Mutating a helical minibinder against NifQ

The target is the nitrogen fixation protein NifQ from Pseudoduganella, possibly a single domain of it. The site spans a largely nonpolar patch of helix and loop, together with a long loop rich in histidine, proline and charged residues that leads into a short helical stretch.

Target sequence: MSPTFPLWPAAELSPMRSGYELLTKAVSGVLRHASVDVLPPFVRTLGLPQAELMAALECCRPHDAYVPISELKYAVVLGTVPPLFHEVVGHLMASRTPEADAQHVNWLARAIAAASLGNRMLWQDLGLAGRHEVTALMKLYFQPLFQRNVTDLKWKRFIFRELGDKLGRHDMHPPGCHRCAQYRKCFETGRLAPPAAMAIKRAVAA

Starting binder sequence: SIVERIASLQRQLRRLERERAAEERRAAANAADDDDGEEQDERLARFYRRFDRVYDRLEREQWRLVDQLD

Predicted starting complex, target first:
């Protein structure tokens, strides 16, 4: 009997170690995408004071390809962070897994918020391999939010649905989504329920 | 200056964001009050088509100006 010791990477033997590797991949991914203009320039700051960004870089990308920004340019770029970015960060942080490292969760929340304002699938803008890696991060770092996504909506849609419900805004979604001429088709996928208010209103009218 | 132009674009983008929020809140209020949800979705879609073009143009111009700060 040959034991195929499944040589599990150390990350798979410890969920938090595996999650940390995905977290650094996501943070590095959005910073890379900002440096090549796939994501907006403010993403180069993660919305953080410059010293805190440098600490994140040391943890997530010690060798780096991050192009230094002068203090003046950094301040200007930081001033362009949209309010919606902070709303998404705040929503994610309110749903953080209690056991997770607070600093790591903060960096990840900012990476997810940055990517959620991008034009592509969330995992693409994060630089991840697929939705399954985003789901792994949600399960580990934002477990309350993970548990609320009972209908398995795409993570970007779910985050903005919850934020819209909190803020009293109908069909809130990231800017890239409504650039699609097929906005209604994106929300009318057959297995996903329409927003509860719309569904109730239509049922009454019929 | 470039910094002043960036700030001006930021104010325009903020104004557009407030307009979007107002449209989304109006749609939420109407959905709660009666049965015109599909009509509200169509109104939002028309708003978003115009909004998206202007916001994208201003945002890309802001990106271009930020790059010039080097």
């Amino acid at each position: 009997m040959s034991p195929t010791f499944p040589l599990w990477p150390a990350a798979e033997l410890s969920p938090m170690r595996s999650g940390y590797e995905l977290l650094t991949k996501a943070v590095s991914g959005v910073l890379r995408h900002a440096s090549v203009d796939v994501l907006p320039p403010f993403v180069r700051t993660l919305g953080l004071p410059q010293a805190e960004l440098m600490a994140a870089l040391e943890c997530c990308r010690p060798h780096d390809a991050y192009v230094p920004i002068s203090e003046l340019k950094y301040a200007v770029v930081l001033g362009t962070v949209p309010p919606l970015f902070h709303e998404v960060v705040g929503h994610l942080m309110a749903s953080r897994t209690p056991e997770a490292d607070a600093q790591h969760v903060n960096w990840l929340a900012r990476a997810i918020a940055a990517a959620s304002l991008g034009n592509r699938m969330l995992w693409q803008d994060l630089g991840l391999a697929g939705r399954h890696e985003v789901t792994a991060l949600m399960k580990l770092y934002f477990q309350p939010l993970f548990q609320r996504n009972v209908t398995d909506l795409k993570w970007k849609r779910f985050i903005f649905r919850e934020l819209g419900d909190k803020l009293g805004r109908h069909d809130m979604h990231p800017p890239g989504c409504h650039r699609c001429a097929q906005y209604r088709k994106c929300f009318e996928t057959g297995r996903l329920a329409p927003p509860a208010a719309m569904a109730i209103k239509r049922a009454v009218a019929a | 200056s470039i910094v002043e132009r960036i700030a001006s674009l930021q104010r325009q983008l903020r104004r557009l964001e407030r307009e979007r929020a107002a449209e989304e809140r109006r749609a939420a209020a109407n959905a709660a009050d009666d049965d015109d949800g599909e009509e509200q979705d169509e109104r939002l879609a028309r708003f978003y088509r115009r909004f998206d073009r202007v916001y994208d143009r201003l945002e890309r111009e802001q990106w271009r100006l930020v790059d010039q700060l080097d």

The binder has 70 residues and two helices. At the start, Val3, Ile6 and Leu69, near its ends, lie against target Val76, while binder Trp63 and Val66 cover target Pro41. Further along the helices, the binder meets the target stretch from Arg169 to His178. Nothing here is measured in a lab: the structures and the effect of every mutation come from computational prediction. Each candidate is made from the best design so far, called the baseline, and compared with it.

What the first candidate, Glu24Trp + Phe51Lys, does to predicted binding is reduce it sharply. In the baseline, Glu24 on the first helix lies against target Arg169 and forms a salt bridge with it, while its backbone hydrogen-bonds to that of target His170. Phe51, on the second helix, has no lasting target contact. The candidate has no reliable pose from which to read new contacts. Replacing the carboxylate with a bulky, neutral indole plausibly costs the charge pairing, though the lysine may contribute too.

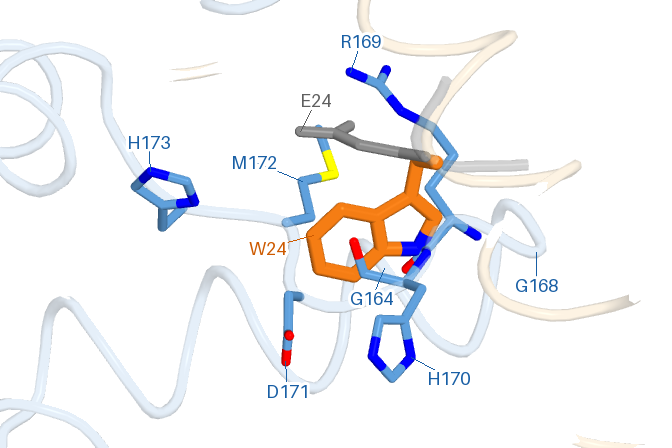
Glu24Trp overlaid on the earlier pose near target Arg169 and His170, with the old side chain in gray, the new one in orange and target residues in blue. These views use one predicted model apiece and draw its polar contacts as dashes; some don't hold up in repeat predictions, and the text doesn't count them.

Introducing Glu17Val + Asp52Tyr greatly lowers the binder's predicted affinity. Glu17 only grazes target Pro82 and Pro83, whereas Asp52, on the second helix, rests against target His178 and hydrogen-bonds to it. Again the model cannot place the binder with confidence. A large aromatic ring may fit poorly where a short acid meets a histidine, but valine is also a weaker helix former than glutamate, and the two effects cannot be separated.

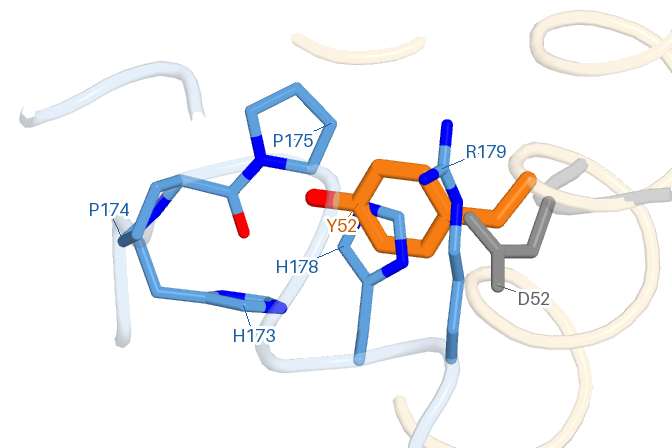
Asp52Tyr overlaid on the earlier pose, beside target His173, Pro175 and His178.

Provided Tyr48Gln + Phe51Ala is present, the binder's hold on the target is predicted to tighten. Tyr48, on the second helix, lies against target His173 and His178. Gln48 keeps the His173 contact and adds a hydrogen bond to the backbone of target Asp171, while position 51 stays out of steady contact. The pose shifts: binder Asp52 gains a hydrogen bond to target His173, and binder Arg20 loses its bond to that residue's backbone. Arg20 also leaves the like charge of target Arg169, although binder Arg60 now approaches target Arg179. A slim amide may suit the loop's exposed backbone better than a ring does, but neither mutation is tested alone. Both are carried into the new baseline.

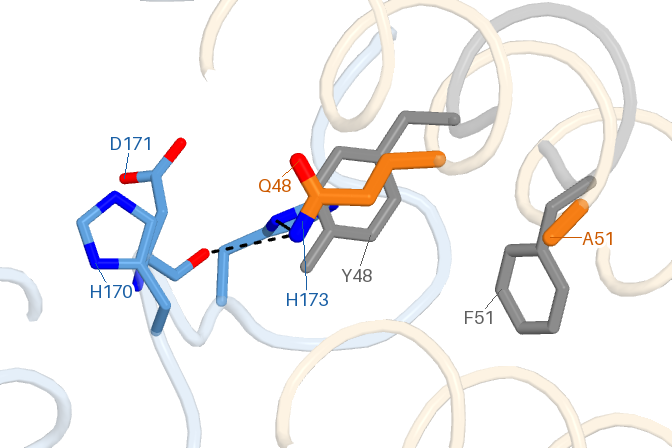
Tyr48Gln + Phe51Ala, with the old binder overlaid on the new pose, near target His170, Asp171 and His173.

For the Trp63Arg candidate, predicted affinity declines steeply. Trp63, late in the second helix, covers target Leu39, Pro40 and Pro41, a nonpolar surface well matched to a flat indole. With arginine there, no trustworthy pose emerges. Loss of that packing may matter in this particular baseline, but without a pose the explanation is tentative. Trp63 stays.

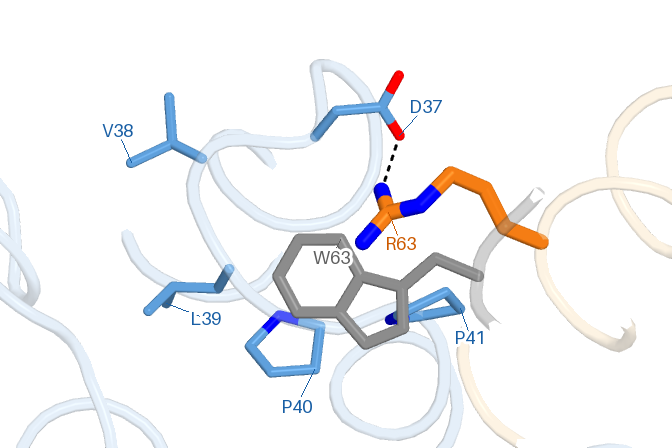
Trp63Arg beside target Leu39, Pro40 and Pro41.

The Arg25Ser + Gln62Asn candidate is probably a much worse binder, by prediction. Arg25, on the first helix, only brushes target Leu167, Gly168 and Arg169, while Gln62, on the second, rests on target Thr80. The candidate's placement is too uncertain to give contacts. The shorter asparagine may fail to reach Thr80, and both new residues favor helices less than those they replace, so either mutation could be responsible.

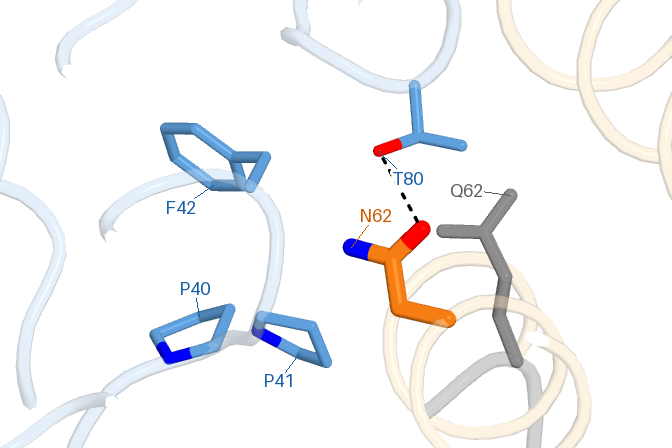
Gln62Asn with target Pro40, Pro41, Phe42 and Thr80.

Glu24Lys likely makes the binder far looser than the baseline in the model. The glutamate's salt bridge to target Arg169 cannot survive the charge reversal, and no dependable pose is found. Lysine would put a positive charge beside the arginine, turning attraction into repulsion. Because this mutation comes alone, it shows that position 24 matters to the prediction in its own right, and it supports the reading of the earlier tryptophan candidate.

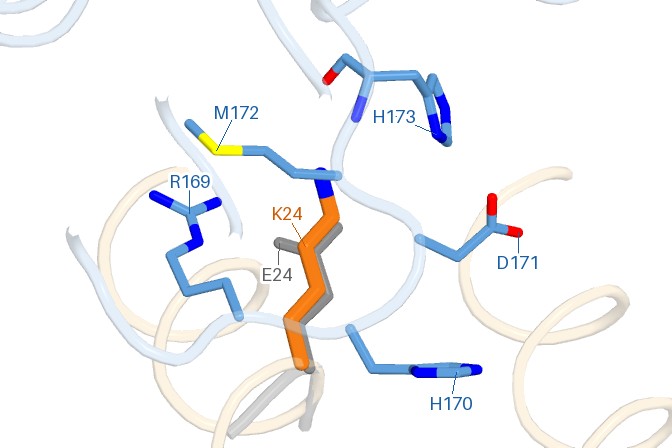
Glu24Lys overlaid on the earlier pose, next to target Arg169, His170 and Asp171.

What Arg49Trp does to predicted binding is essentially nothing. Arg49, on the second helix, has no persistent target contact, and the tryptophan reaches target His178. Aromatic rings can pack well against histidine, but this added contact, apparently at the rim of the interface, brings no clear benefit. The baseline is unchanged.

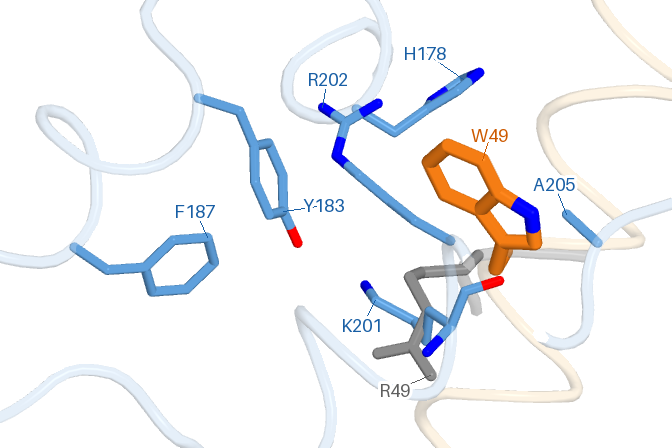
Arg49Trp near target His178, Tyr183 and Phe187.

Introducing Gln10Thr raises the binder's predicted affinity. Gln10, on the first helix, lies against target Thr80 and hydrogen-bonds to its backbone, whereas the shorter threonine only skims target Gly79 and Thr80. Elsewhere, binder Asp52 and Arg53 gain contact with target Cys177. Binder Asp56 loses its packing and salt bridge with target Arg179, binder Arg60 moves away from that same arginine, and binder Arg20 again nears target Arg169. The local contacts do not explain the gain; perhaps a smaller side chain lets the helices settle differently. Thr10 joins Gln48 and Ala51 in the baseline.

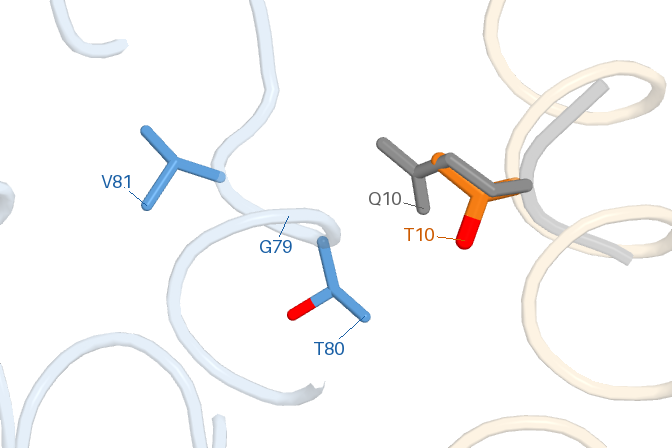
Gln10Thr beside target Gly79, Thr80 and Val81.

With Ala28Ser + Arg53Glu present, the binder's grip is expected to hold. Ala28, on the first helix, has only glancing contact with target Gly168 and His170, and the serine hydrogen-bonds to their backbones. Glu53 lies against target Cys177 just as Arg53 does, which suggests that this contact depends little on charge. The new hydrogen bonding may simply replace bonds to water. Neither mutation is kept.

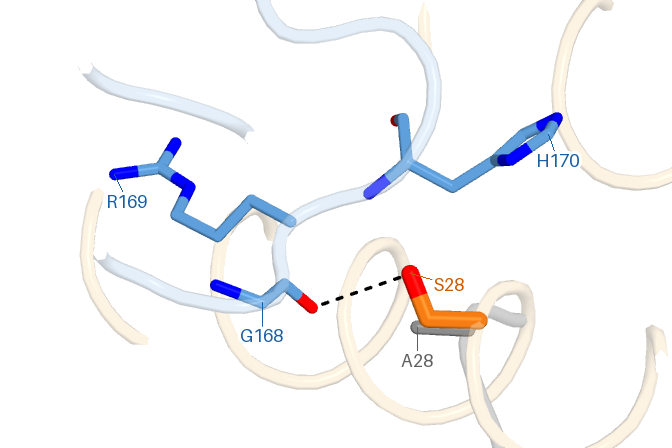
Ala28Ser near target Gly168, Arg169 and His170.

For the Arg25Lys + Gln68Arg candidate, computed affinity holds steady. Lys25 rests against target Arg169, which Arg25 only brushes, and position 68, near the binder's C-terminus, makes no steady target contact with either side chain. Keeping a long, positive residue at 25 and changing a noncontacting one at 68 appears to disturb little. The baseline stands.

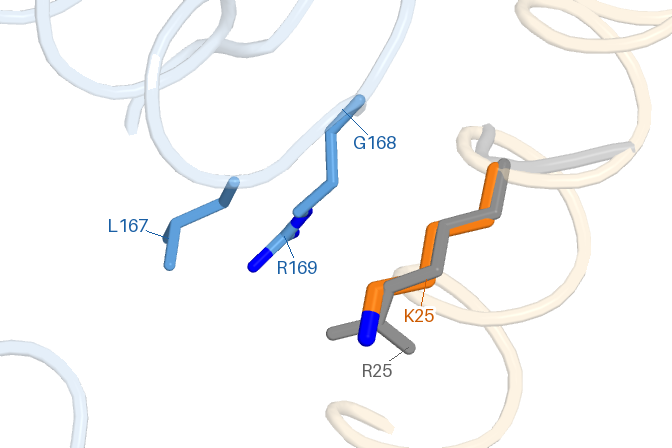
Arg25Lys alongside target Leu167, Gly168 and Arg169.

The prediction marks Glu24Phe + Gln68Trp as probably a far worse binder. Phenylalanine removes the charge that pairs with target Arg169, and the model finds no convincing pose. Gln68 has no steady target contact and tolerates arginine in the previous candidate, so suspicion falls mainly on position 24, although an effect of Trp68 is not excluded. Candidates carrying tryptophan, lysine and phenylalanine there all fare badly, consistent with a need for the acid.

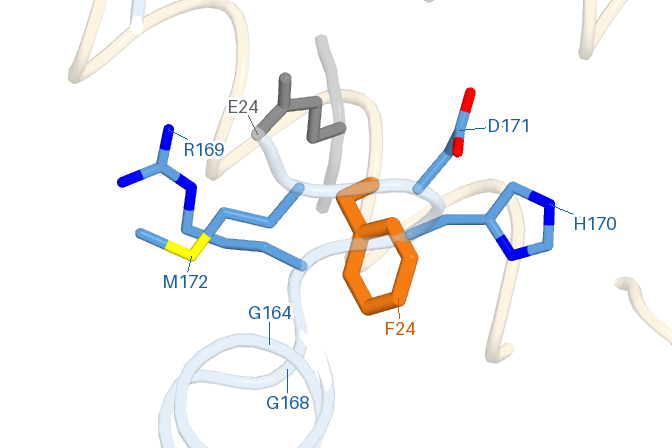
Glu24Phe overlaid on the earlier pose, near target Gly168, Arg169 and His170.

Arg14Asn + Asp56Gly likely leaves the modelled binding neither tighter nor looser. Arg14, on the first helix, hydrogen-bonds to the backbones of target Gly79 and Val81 and lies against target Pro83; asparagine keeps only the proline contact. Asp56, on the second helix, sits against target Gly176 and Cys177 and bonds to the Cys177 backbone, all of which glycine gives up. The pose shifts, with binder Asp52 and Arg53 leaving Cys177, binder Glu59 losing its salt bridge to target Arg179, and binder Trp63 reaching target Asp37. The contacts do not explain why so much loss costs so little. The pair is not adopted.

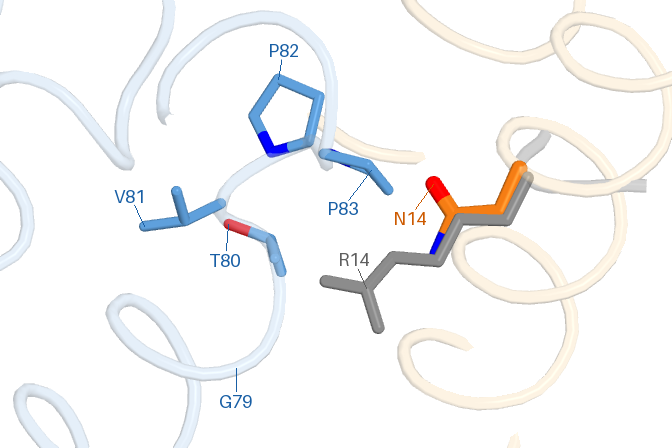
Arg14Asn near target Gly79, Val81 and Pro83.

The effect of Glu59Leu on predicted binding is negligible. Glu59, on the second helix, forms a salt bridge with target Arg179, while leucine just grazes target Pro40. Binder Trp63 gains contact with target Asp37, and binder Arg53 and Asp56 stop packing against target Cys177. This salt bridge appears dispensable, perhaps because an exposed ion pair gains little over being solvated. The baseline keeps Glu59.

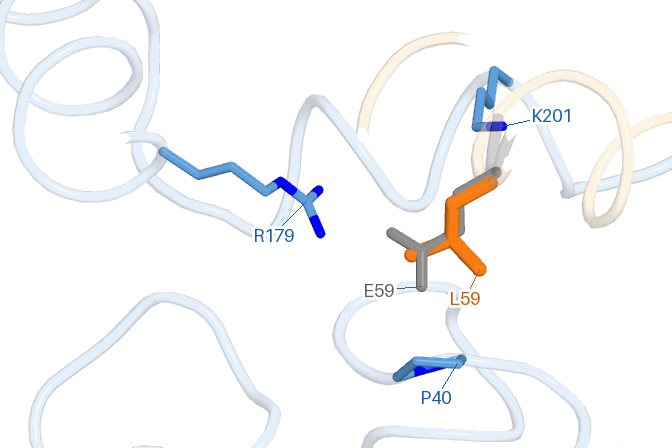
Glu59Leu with target Pro40, Arg179 and Lys201.

Introducing Asp70Asn keeps the predicted affinity about where it is. The binder's last residue is only marginally in contact with target Lys73, as either acid or amide, so its side-chain charge seems to matter little. Elsewhere, binder Arg25 meets target Arg169, binder Tyr55 meets target Gly176, and binder Asp67 forms a salt bridge with target Arg44, with no net benefit. The mutation is not carried forward.

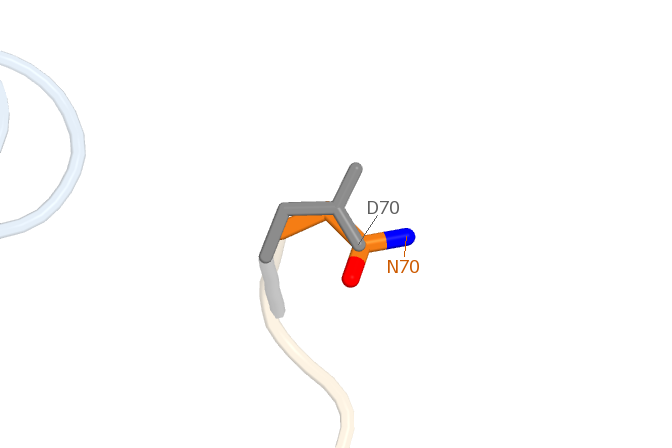
Asp70Asn, with no target residue close enough to be drawn.

When Trp63Arg is made on the baseline that now includes Thr10, the predicted hold on the target stays about the same. Arginine gives up the tryptophan's packing on target Leu39 and Pro40, but still lies against target Pro41 and hydrogen-bonds to the backbone of target Asp37. Binder Glu59 picks up Pro40, and binder Arg20 moves away from target Arg169. The same mutation caused a steep predicted loss earlier, and the two baselines differ only by Gln10Thr. The improved design may have more margin for the change, or the earlier result may reflect uncertainty in the prediction. Trp63 is retained, but cannot be called essential.

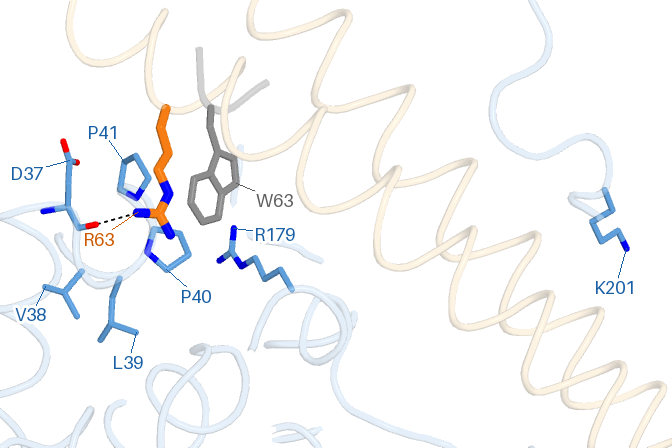
Trp63Arg near target Asp37, Leu39, Pro40 and Pro41.

For the Asp52Leu + Arg53Gln candidate, predicted affinity declines. Asp52 hydrogen-bonds to target His173 and the backbone of target Gly176, and nestles against Gly176 and Cys177. Leucine cannot make those bonds and lies against target His178 instead, while Gln53 loses the arginine's contact with Cys177. Binder Gln48 also loses its links to target Asp171 and His173, and binder Arg20 leaves target Pro175. Since position 53 tolerates glutamate in an earlier pair, and the Asp52Tyr candidate also fares poorly, losing the small acid is the likelier cause, though it is never isolated. Both mutations are dropped.

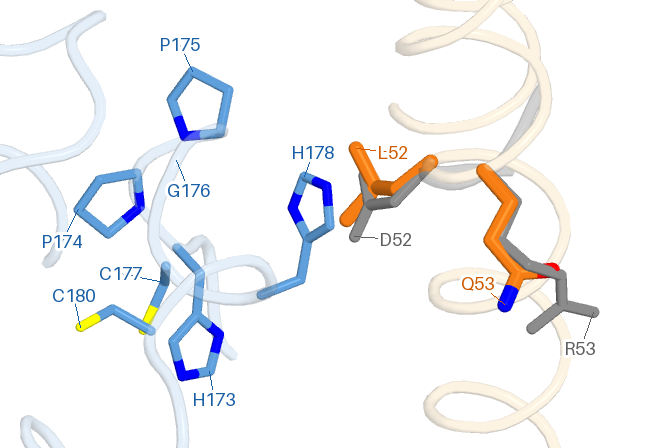
Asp52Leu + Arg53Gln beside target His173, Gly176, Cys177 and His178.

The best design overall carries Gln10Thr + Tyr48Gln + Phe51Ala. It is predicted to bind better than the starting design, and its interface is modelled with confidence.

Final binder sequence: SIVERIASLTRQLRRLERERAAEERRAAANAADDDDGEEQDERLARFQRRADRVYDRLEREQWRLVDQLD

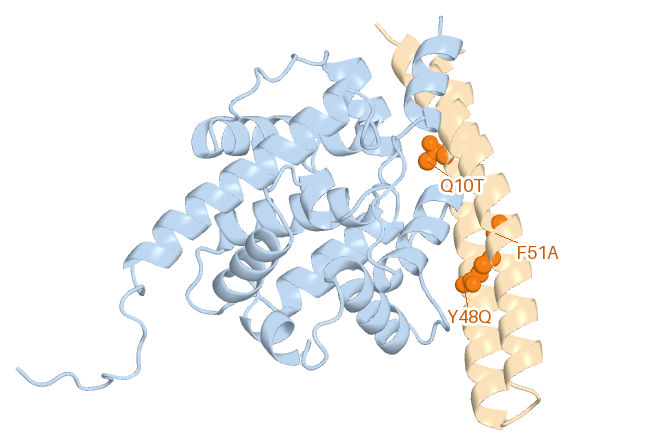
The final complex, with the target in pale blue, the binder in pale orange and the side chains that differ from the start as orange spheres.

Against this target, the predictions favor polar side chains matched to the long loop. The clearest preference is for glutamate at binder position 24, paired with target Arg169, which binder Glu17 also reaches in the final design. They also favor a small acid at 52, bonding to target His173 and the Gly176 backbone, and glutamine at 48 together with alanine at 51, though these positions are only tested in paired mutations. At position 10, threonine does better than glutamine despite making less contact.

The other end of the modelled interface rests on nonpolar packing: binder Val3, Ile6 and Leu69 on target Val76, and binder Trp63 and Val66 on target Pro41. Of these only Trp63 is tested, and it is the safer choice because arginine is tolerated in just one of two backgrounds. The predictions argue against positive or aromatic residues at 24 and, less firmly, against bulky or nonpolar ones at 52 and against shortening Arg25 and Gln62 together. Added contacts at positions 28 and 49 bring no predicted gain, and the salt bridge from position 59 can be lost at little predicted cost.